Mutational analysis of an antibody Fv designed against a DUF309 protein

The target is a DUF309 domain-containing protein from Paenibacillus.

Target sequence: MRTSYDRLFIRFLKLFNEHRDYYTCHDVMEELWLEEGRKPFYQGLLQVAVGLHHWHHRNTAGAIKLWEAALHKLAPYPDICMGIELGIVRVETALLLEIVSSEEGAQAEPRDITIPIIDVELMQLVSLDDIDLSLD

Starting Fv, with heavy (HC) and light (LC) chains each numbered sequentially: VH: QVQLVQSGAEVKKPGASVKVSCKASGYTSTNYIINWMRQAPGQGLEWMGWINLNSGDTTYADKFQGRVTFTLDTSISTAYMELSRLRSDDTAVYYCARSPPYTGSGPLHKWGQGTLVTVSS VL: DVVMTQSPLSLPVTLGQPASISCRSSQSLVKEDNIIKLHWYLQKPGQSPQLLIYLYSVRHWGVPDRFSGSGSGTDFTLKISRVEAEDVGVYYCMQTTQLPYTFGQGTKLEIK

Backbone model:
């Protein structure tokens, strides 16, 4: 199946939104980042995911460092980018960064972020099983 | 602790100027925007403008253009709002507030405690 | 300028009952390549405003799940599924989609 979106990007969104498998998001998005010439967009999203992984495993210092780097990389991109609402992801990540950096928030239960998908083709592709994605 | 602490209440005569300070503490980044609002007694909130702490860029609402100036002292993490040629209808509580870092026009999630400015003859 | 119009301006509610506040913009808040930047605040008596809902539907950290936001284009709604005594205050919507940023007039919520 040929699409407007790279198979790795589709798989990243599925891992992030549906499975909450932030660890595997790292590997998938690192491969995509290298394929795409190390564009900051992909590394920024990777760092959002890896920061969530660290937070869920009680490494708040790691989460803080990664989220600051992610926000710096993602700041120049438009709010709607690559079929997703990146603006929402940036705001949520920035709020989590401030919460986790505070004394009150350092004890907070970890949360998830959902990456909102606005492009209809991308929504449909992310809803497919992994077997269907591999048919190309 | 992330906080915005404003200077204390002021009483001014018409024609004077007032300068309100807003000190940020507990923040590790300067890549955000400080917005200024006011609220006259018994009234709603009114946006006056913002200053970007990273670039120093300012935007003023048209109503205040020419009377208000926003400045920074980055060495002490403090933003200032100066309003000149005060009138009695400038009597209000003045608030600073900020969005999360790197979000630009994001929500105002942190607010200062407010500064009452009373303008009376 | 985008005018934000709230209704009702005064909202007496029986404790434990639902409440709904409407906010309408004079222009669509849907802009090219931007997200809808409509936010809700509560100003409790004697306090500064506090963020409740951002980006019209996302609940801020620490806000009880009885608060929800929804809307589209020009019409936005804040709902409280079961009003509690601590919910008393003035509710404001705010748009930050375009300059100048603007607030609604406020809705004063009171317990009957």
């Amino acid at each position: 199946m040929r699409t407007s979106y790279d198979r790795l990007f589709i798989r990243f969104l599925k891992l992030f939104n549906e499975h909450r498998d932030y660890y595997t998001c790292h590997d998938v998005m690192e491969e995509l980042w290298l394929e795409e010439g190390r564009k900051p967009f992909y590394q920024g999203l990777l760092q959002v995911a890896v920061g969530l992984h660290h937070w869920h495993h009680r490494n708040t210092a790691g989460a803080i460092k990664l989220w600051e780097a992610a926000l710096h990389k993602l700041a120049p991109y438009p709010d709607i980018c690559m079929g997703i609402e990146l603006g929402i992801v940036r705001v949520e990540t920035a709020l989590l960064l401030e919460i986790v950096s505070s004394e009150e928030g350092a004890q907070a239960e970890p949360r998830d972020i959902t990456i909102p998908i606005i492009d209809v083709e991308l929504m449909q592709l992310v809803s497919l099983d992994d077997i269907d994605l591999s048919l190309d | 602790q992330v906080q915005l602490v404003q200077s204390g209440a002021e009483v001014k005569k018409p024609g004077a100027s007032v300068k309100v300070s807003c000190k940020a503490s507990g923040y590790t980044s300067t890549n955000y925007i400080i917005n200024w609002m006011r609220q006259a007694p018994g009234q709603g909130l009114e946006w006056m403008g913002w200053i970007n702490l990273n670039s120093g860029d300012t935007t003023y609402a048209d109503k205040f253009q020419g009377r208000v100036t926003f400045t920074l002292d980055t060495s002490i993490s403090t933003a200032y709002m100066e309003l000149s040629r005060l009138r009695s209808d400038d009597t209000a509580v003045y608030y600073c507030a900020r969005s999360p870092p790197y979000t630009g026009s994001g929500p105002l999630h942190k607010w200062g405690q407010g500064t009452l400015v009373t303008v009376s003859s | 300028d985008v005018v934000m119009t709230q209704s009702p301006l005064s909202l007496p509610v029986t404790l434990g009952q639902p409440a709904s506040i409407s906010c309408r913009s004079s222009q669509s808040l849907v802009k090219e390549d931007n997200i809808i930047k409509l936010h809700w605040y509560l100003q409790k008596p004697g306090q500064s405003p506090q963020l409740l809902i951002y980006l019209y539907s996302v609940r801020h950290w620490g806000v009880p799940d009885r608060f929800s936001g929804s809307g589209s284009g020009t019409d936005f709604t804040l709902k409280i599924s079961r009003v509690e005594a601590e919910d008393v205050g003035v509710y404001y919507c705010m748009q930050t989609t375009q300059l100048p940023y603007t607030f609604g007039q406020g809705t004063k919520l009171e317990i009957k």

All structures and effects on binding described here are model predictions, not measurements.

1. The combination of HC Thr28Ile, Arg98Glu and Thr103Leu is predicted to weaken binding greatly, so the starting design remains the reference. HC Arg98 forms a salt bridge with target Glu98, and its replacement puts two negative charges together. This repulsion probably outweighs the new contacts of HC Ile28 with target Ser101 and HC Leu103 with target Arg90, although the mutations are not tested separately.

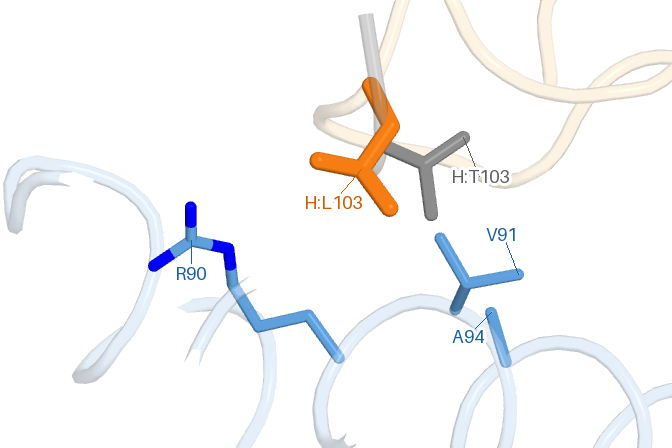
HC Thr103Leu, with the old side chain in gray, the new one in orange and target Arg90, Val91 and Ala94 in blue. Throughout, dashed lines are the polar contacts of just the one model drawn; the discussion ignores those that don't recur across predictions.

2. With LC Asp33Asn and His60Phe, computed binding goes up, and this design becomes the reference. LC Asn33 keeps the backbone hydrogen bonds to target Asp79 and Ile80, LC Phe60 rests on target Leu95 as histidine did, and LC Tyr54 gains a hydrogen bond to target Glu92. The mutated residues keep the same partners, so their contacts do not reveal which matters.

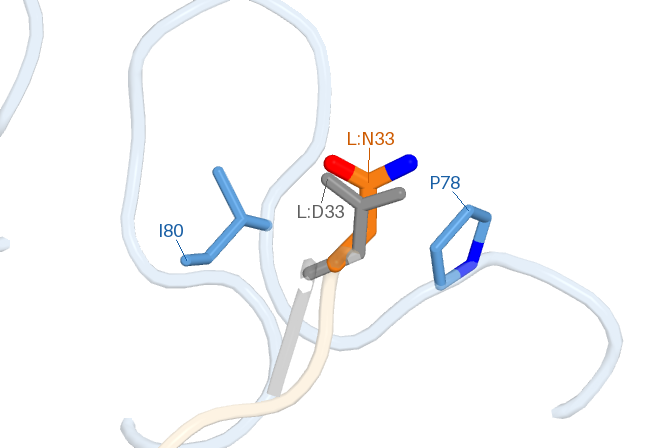
LC Asp33Asn beside target Pro78 and Ile80.

3. LC Trp61Pro is expected to reduce affinity and is dropped. Tryptophan lies against target Leu96, Ile99 and Arg111, whereas proline only grazes Arg111. The small ring apparently cannot cover this largely nonpolar surface.

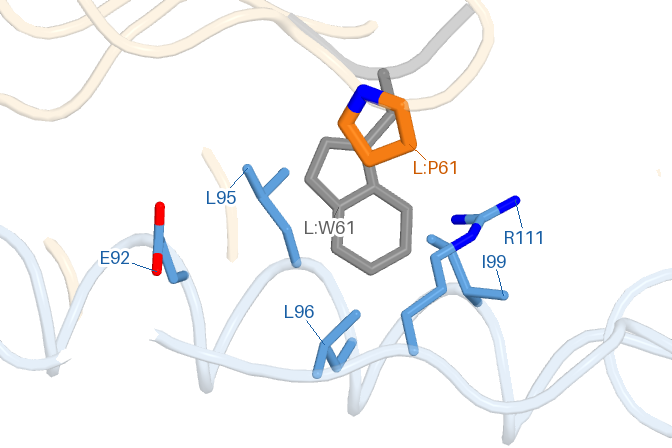
LC Trp61Pro with target Leu96, Ile99 and Arg111.

4. The LC Ile35Leu design is predicted to bind more tightly and becomes the reference. Leucine preserves the hydrogen bond from its backbone to target Asp79 and the packing against target Asp79, Glu85 and Gly87, while also reaching Ile80 and Ile88. Moving the side-chain branch outward seems to improve the fit without adding bulk.

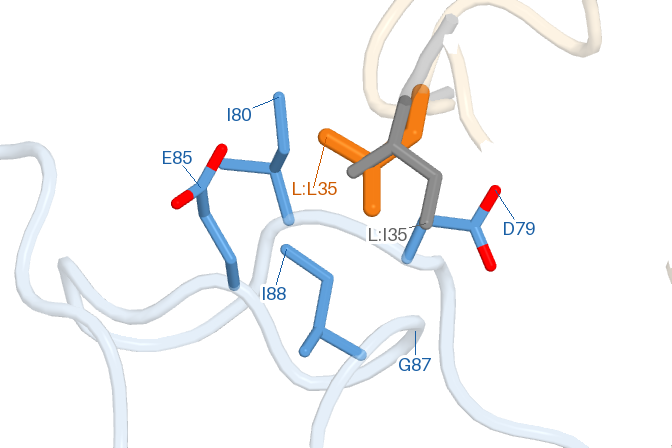
LC Ile35Leu among target Asp79, Ile80, Glu85, Gly87 and Ile88.

5. LC Val58Asn leaves computed binding about the same and is not retained. Valine sits against target Ile88, which asparagine only brushes, suggesting that this contact contributes little.

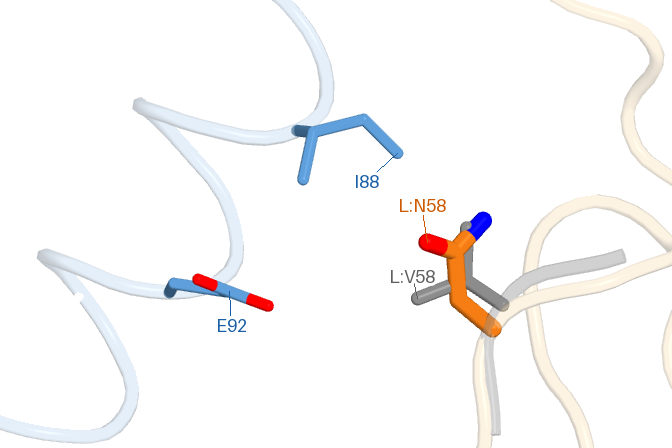
LC Val58Asn near target Ile88 and Glu92.

6. With HC His109Asp, computed binding goes down, and the reference stands. Histidine contacts target Leu95 and hydrogen-bonds to target Glu98. Aspartate gives up both interactions and brings a negative charge close to that glutamate, which plausibly accounts for the loss.

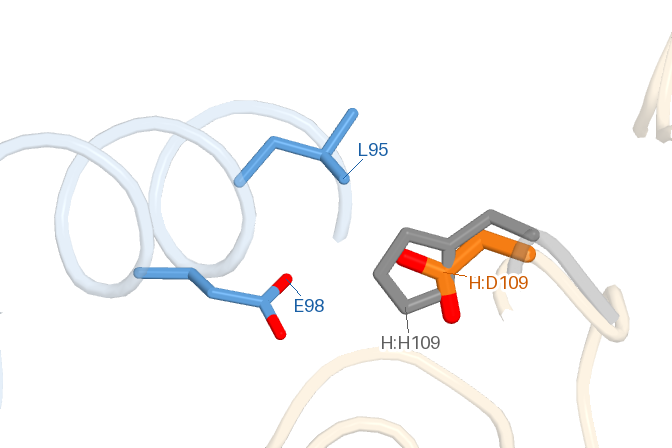
HC His109Asp with target Leu95 and Glu98.

7. Together, HC Pro100Val and Tyr102Lys are expected to reduce affinity sharply, and neither is kept. Valine retains proline's contacts with target Ala94 and Leu95 and adds Val91. Lysine trades tyrosine's packing against target Leu71 and Leu97 for contacts with Ala75 and Arg90, including a hydrogen bond to the Ala75 backbone. Losing aromatic cover over the leucines may be costly, but removing proline could also alter the CDR-H3 loop.

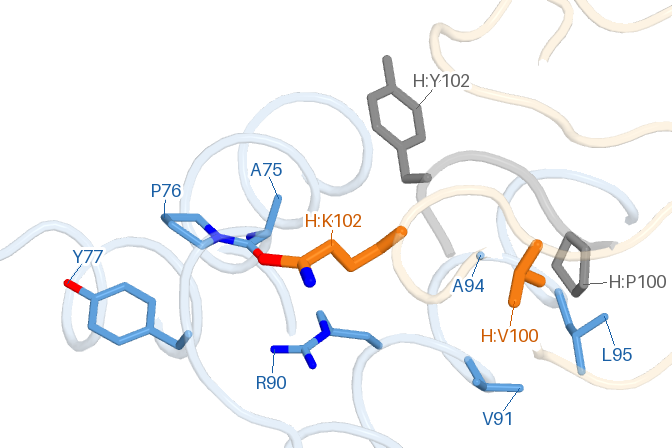
HC Tyr102Lys and Pro100Val with target Ala75, Arg90, Val91, Ala94 and Leu95.

8. The design carrying HC Pro107Ala and LC Tyr54Leu is predicted to bind far more weakly and is discarded. HC Ala107 loses only a marginal contact with target Val91. LC Leu54 still meets that valine but lacks tyrosine's ring and its hydrogen bond to target Glu92. HC Pro100 and Pro101 also lose contacts, so either the missing tyrosine or a shifted CDR-H3 could be responsible.

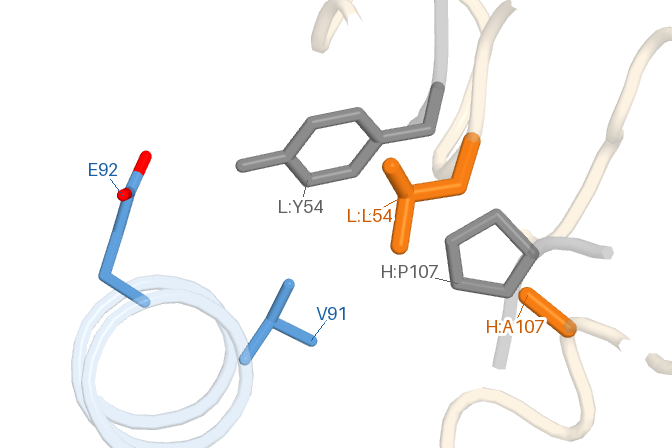
LC Tyr54Leu and HC Pro107Ala near target Val91 and Glu92.

9. HC Thr103Val has little effect on predicted affinity, and threonine stays. These similarly shaped residues both touch target Val91, so the hydroxyl appears dispensable.

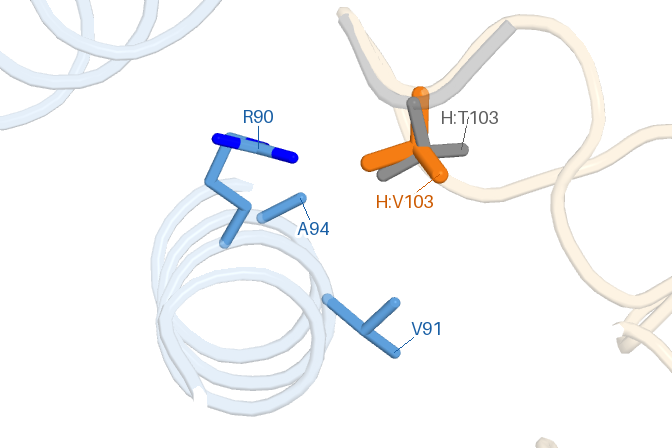
HC Thr103Val beside target Arg90, Val91 and Ala94.

10. Pairing HC Pro100Ala with LC Asn33Ser is predicted to weaken binding, so the reference is unchanged. Alanine keeps contact with target Ala94 but exchanges Leu95 for Glu98. Serine hydrogen-bonds to target Glu85, while the backbone pairing with target Asp79 and Ile80 disappears, as does the hydrogen bond from LC Leu35 to Asp79. Disrupted pairing between CDR-L1 and this target loop is a likely cause, though the HC mutation may contribute.

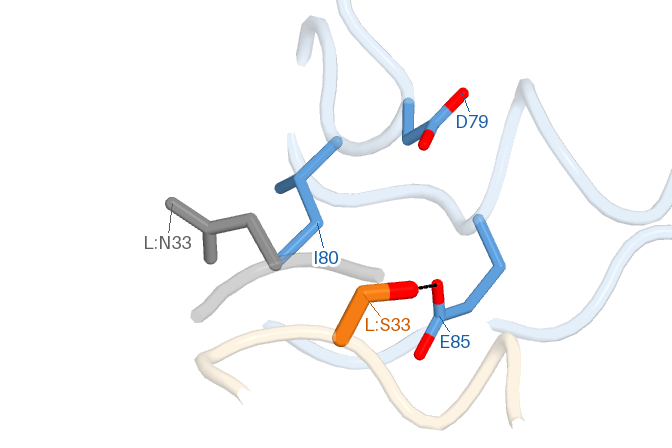
LC Asn33Ser near target Asp79, Ile80 and Glu85, with the old binder overlaid on the new pose.

11. HC Pro100Phe, HC Pro101Leu and LC Asn34Gln are jointly predicted to strengthen binding, and all enter the reference. Phenylalanine extends proline's packing from target Ala94 and Leu95 to Glu98, which also gains a hydrogen bond from HC Tyr32. HC Leu101 loses contact with target Ala94, LC Gln34 stays against target Asp79, and HC His109 loses its packing but keeps its hydrogen bond. Broader coverage of the helix by the aromatic ring may help, but no single mutation can be credited.

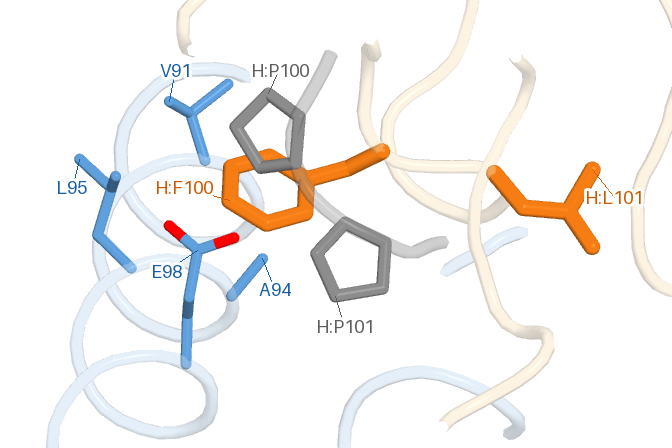
HC Pro100Phe and Pro101Leu with target Val91, Ala94, Leu95 and Glu98.

12. After HC Thr103Glu, computed binding is essentially unchanged, and the mutation is not adopted. Threonine contacts target Arg90 and Val91. Glutamate keeps the valine contact and forms a salt bridge with the arginine, but also approaches target Asp79, so attraction and repulsion may cancel.

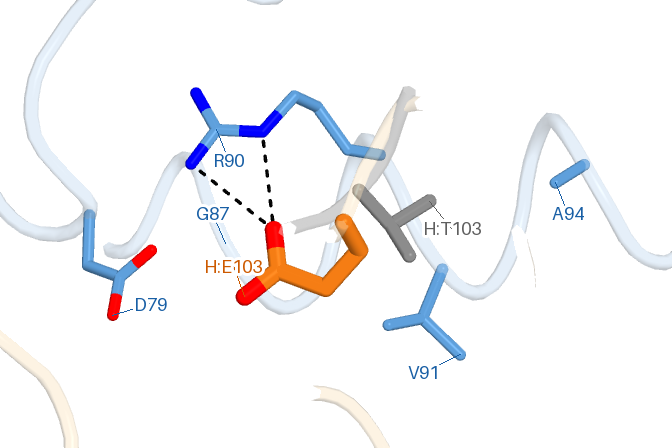
HC Thr103Glu among target Asp79, Gly87, Arg90 and Val91.

13. HC His109Arg is predicted to weaken binding substantially and is rejected. Arginine touches target Leu95 and forms a salt bridge with target Glu104, but the hydrogen bond to Glu98 is lost, and HC Phe100 loses contact with Leu95. Since aspartate also fares poorly here, histidine's size and hydrogen bonding probably matter more than charge alone.

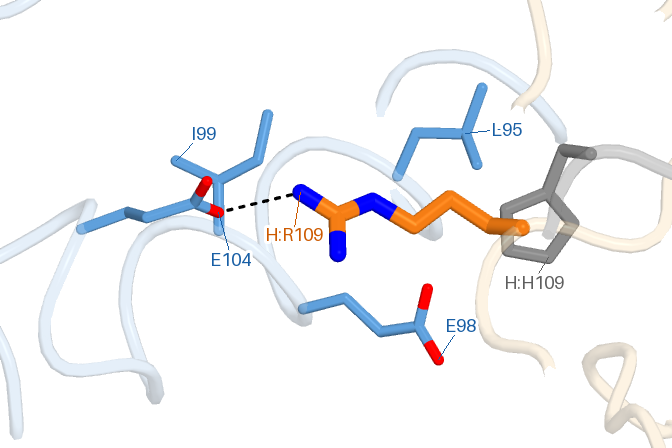
HC His109Arg with target Leu95, Glu98 and Glu104.

14. Combining HC Ser55Asp with LC Asn33Asp and Gln34Glu leaves expected affinity about level, and the reference stands. HC residue 55 has no stable target contact in either form. LC Asp33 preserves the backbone pairing with target Asp79 and Ile80, and LC Glu34 still touches Asp79 despite their like charges. The loop seems to tolerate added charge while its backbone pairing holds.

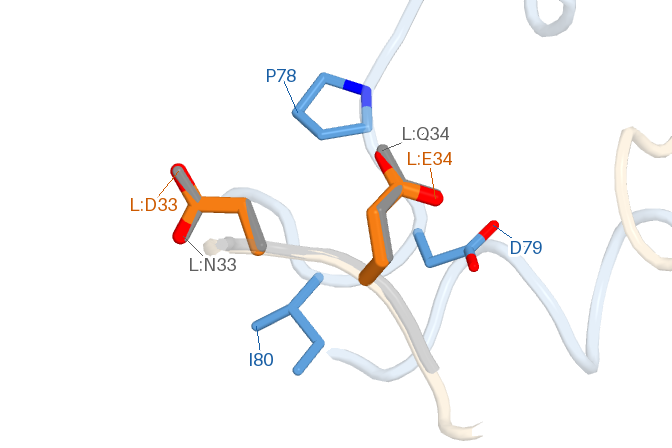
LC Asn33Asp and Gln34Glu beside target Pro78, Asp79 and Ile80.

15. LC Tyr54Arg is expected to reduce affinity and is not kept. Arginine maintains the contact with target Val91 and adds a salt bridge to Glu92, but LC Asn33, Leu35 and Val58 lose their packing against target Pro78, Ile80 and Ile88, respectively. As in design 8, the aromatic ring may help seat the surrounding interface.

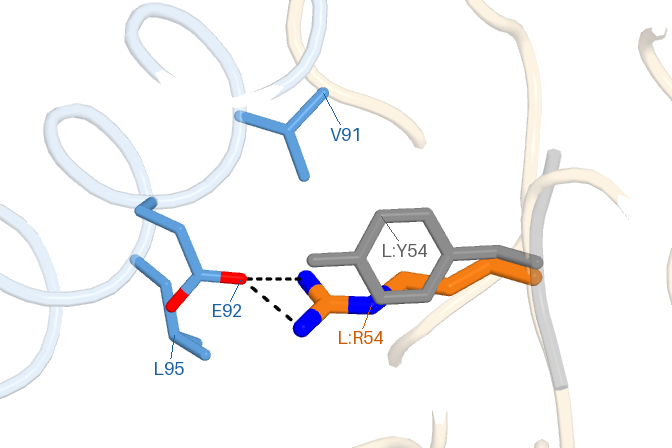
LC Tyr54Arg with target Val91, Glu92 and Leu95.

16. The design with LC Gln34Glu, Phe60His and Gln98Tyr is predicted to bind about as tightly as the reference, which is retained. LC Glu34 stays near target Asp79 without packing against it, LC His60 meets target Leu95 as phenylalanine did, and LC residue 98 makes no lasting contact before or after. Either ring appears acceptable at LC position 60 in this combination.

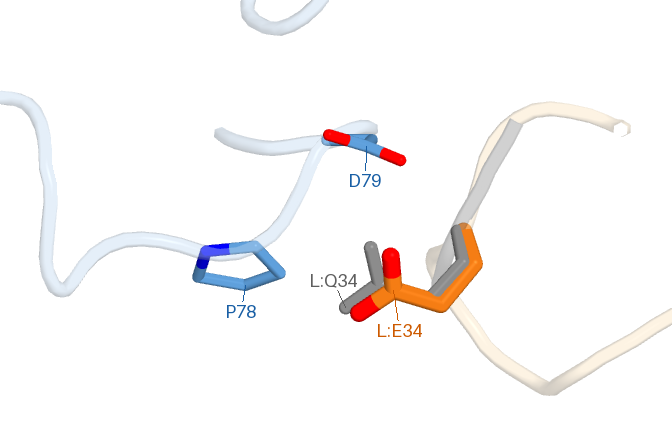
LC Gln34Glu near target Pro78 and Asp79.

17. With LC Gln34Glu and Val58Asn, computed binding hardly moves, and neither is carried forward. The residues keep their respective contacts with target Asp79 and Ile88, although glutamate again introduces a like charge. Both positions appear permissive.

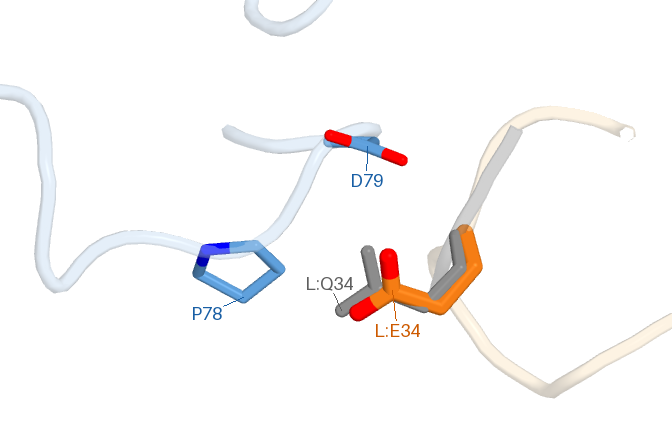
LC Gln34Glu alongside target Pro78 and Asp79.

Design 11 is the best overall and is predicted to bind far more tightly than the starting Fv, with a confidently modelled interface. It carries HC Pro100Phe and Pro101Leu, together with LC Asp33Asn, Asn34Gln, Ile35Leu and His60Phe.

Final sequence: VH: QVQLVQSGAEVKKPGASVKVSCKASGYTSTNYIINWMRQAPGQGLEWMGWINLNSGDTTYADKFQGRVTFTLDTSISTAYMELSRLRSDDTAVYYCARSFLYTGSGPLHKWGQGTLVTVSS VL: DVVMTQSPLSLPVTLGQPASISCRSSQSLVKENQLIKLHWYLQKPGQSPQLLIYLYSVRFWGVPDRFSGSGSGTDFTLKISRVEAEDVGVYYCMQTTQLPYTFGQGTKLEIK

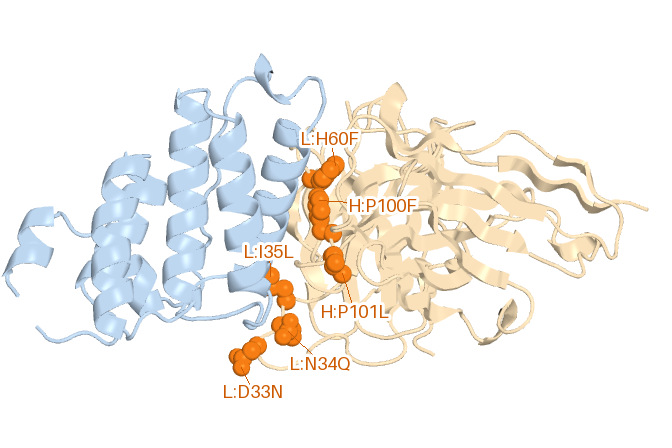
The final complex, with the target in pale blue, the binder in pale orange and side chains that differ from the start as orange spheres.

The predictions favor a binder that covers the target's nonpolar helical surface with rings: HC Phe100 on Ala94 and Leu95, HC Tyr102 on Leu71, LC Tyr54 on Val91, and LC Trp61 on Leu96 and Ile99. Of these, only the LC residues are supported by single mutations. Around target Glu98, they favor a salt bridge from HC Arg98 and hydrogen bonds from HC His109 and Tyr32. At target Asp79 and Ile80, they favor backbone pairing through asparagine or aspartate at LC 33, leucine at LC 35, and a salt bridge from LC Lys37. HC 103, LC 34 and LC 58 allow some variety. The changes to avoid are acidic residues facing target Glu98, loss of the aromatic contacts or backbone pairing, and new salt bridges that come at the expense of existing packing and hydrogen bonds.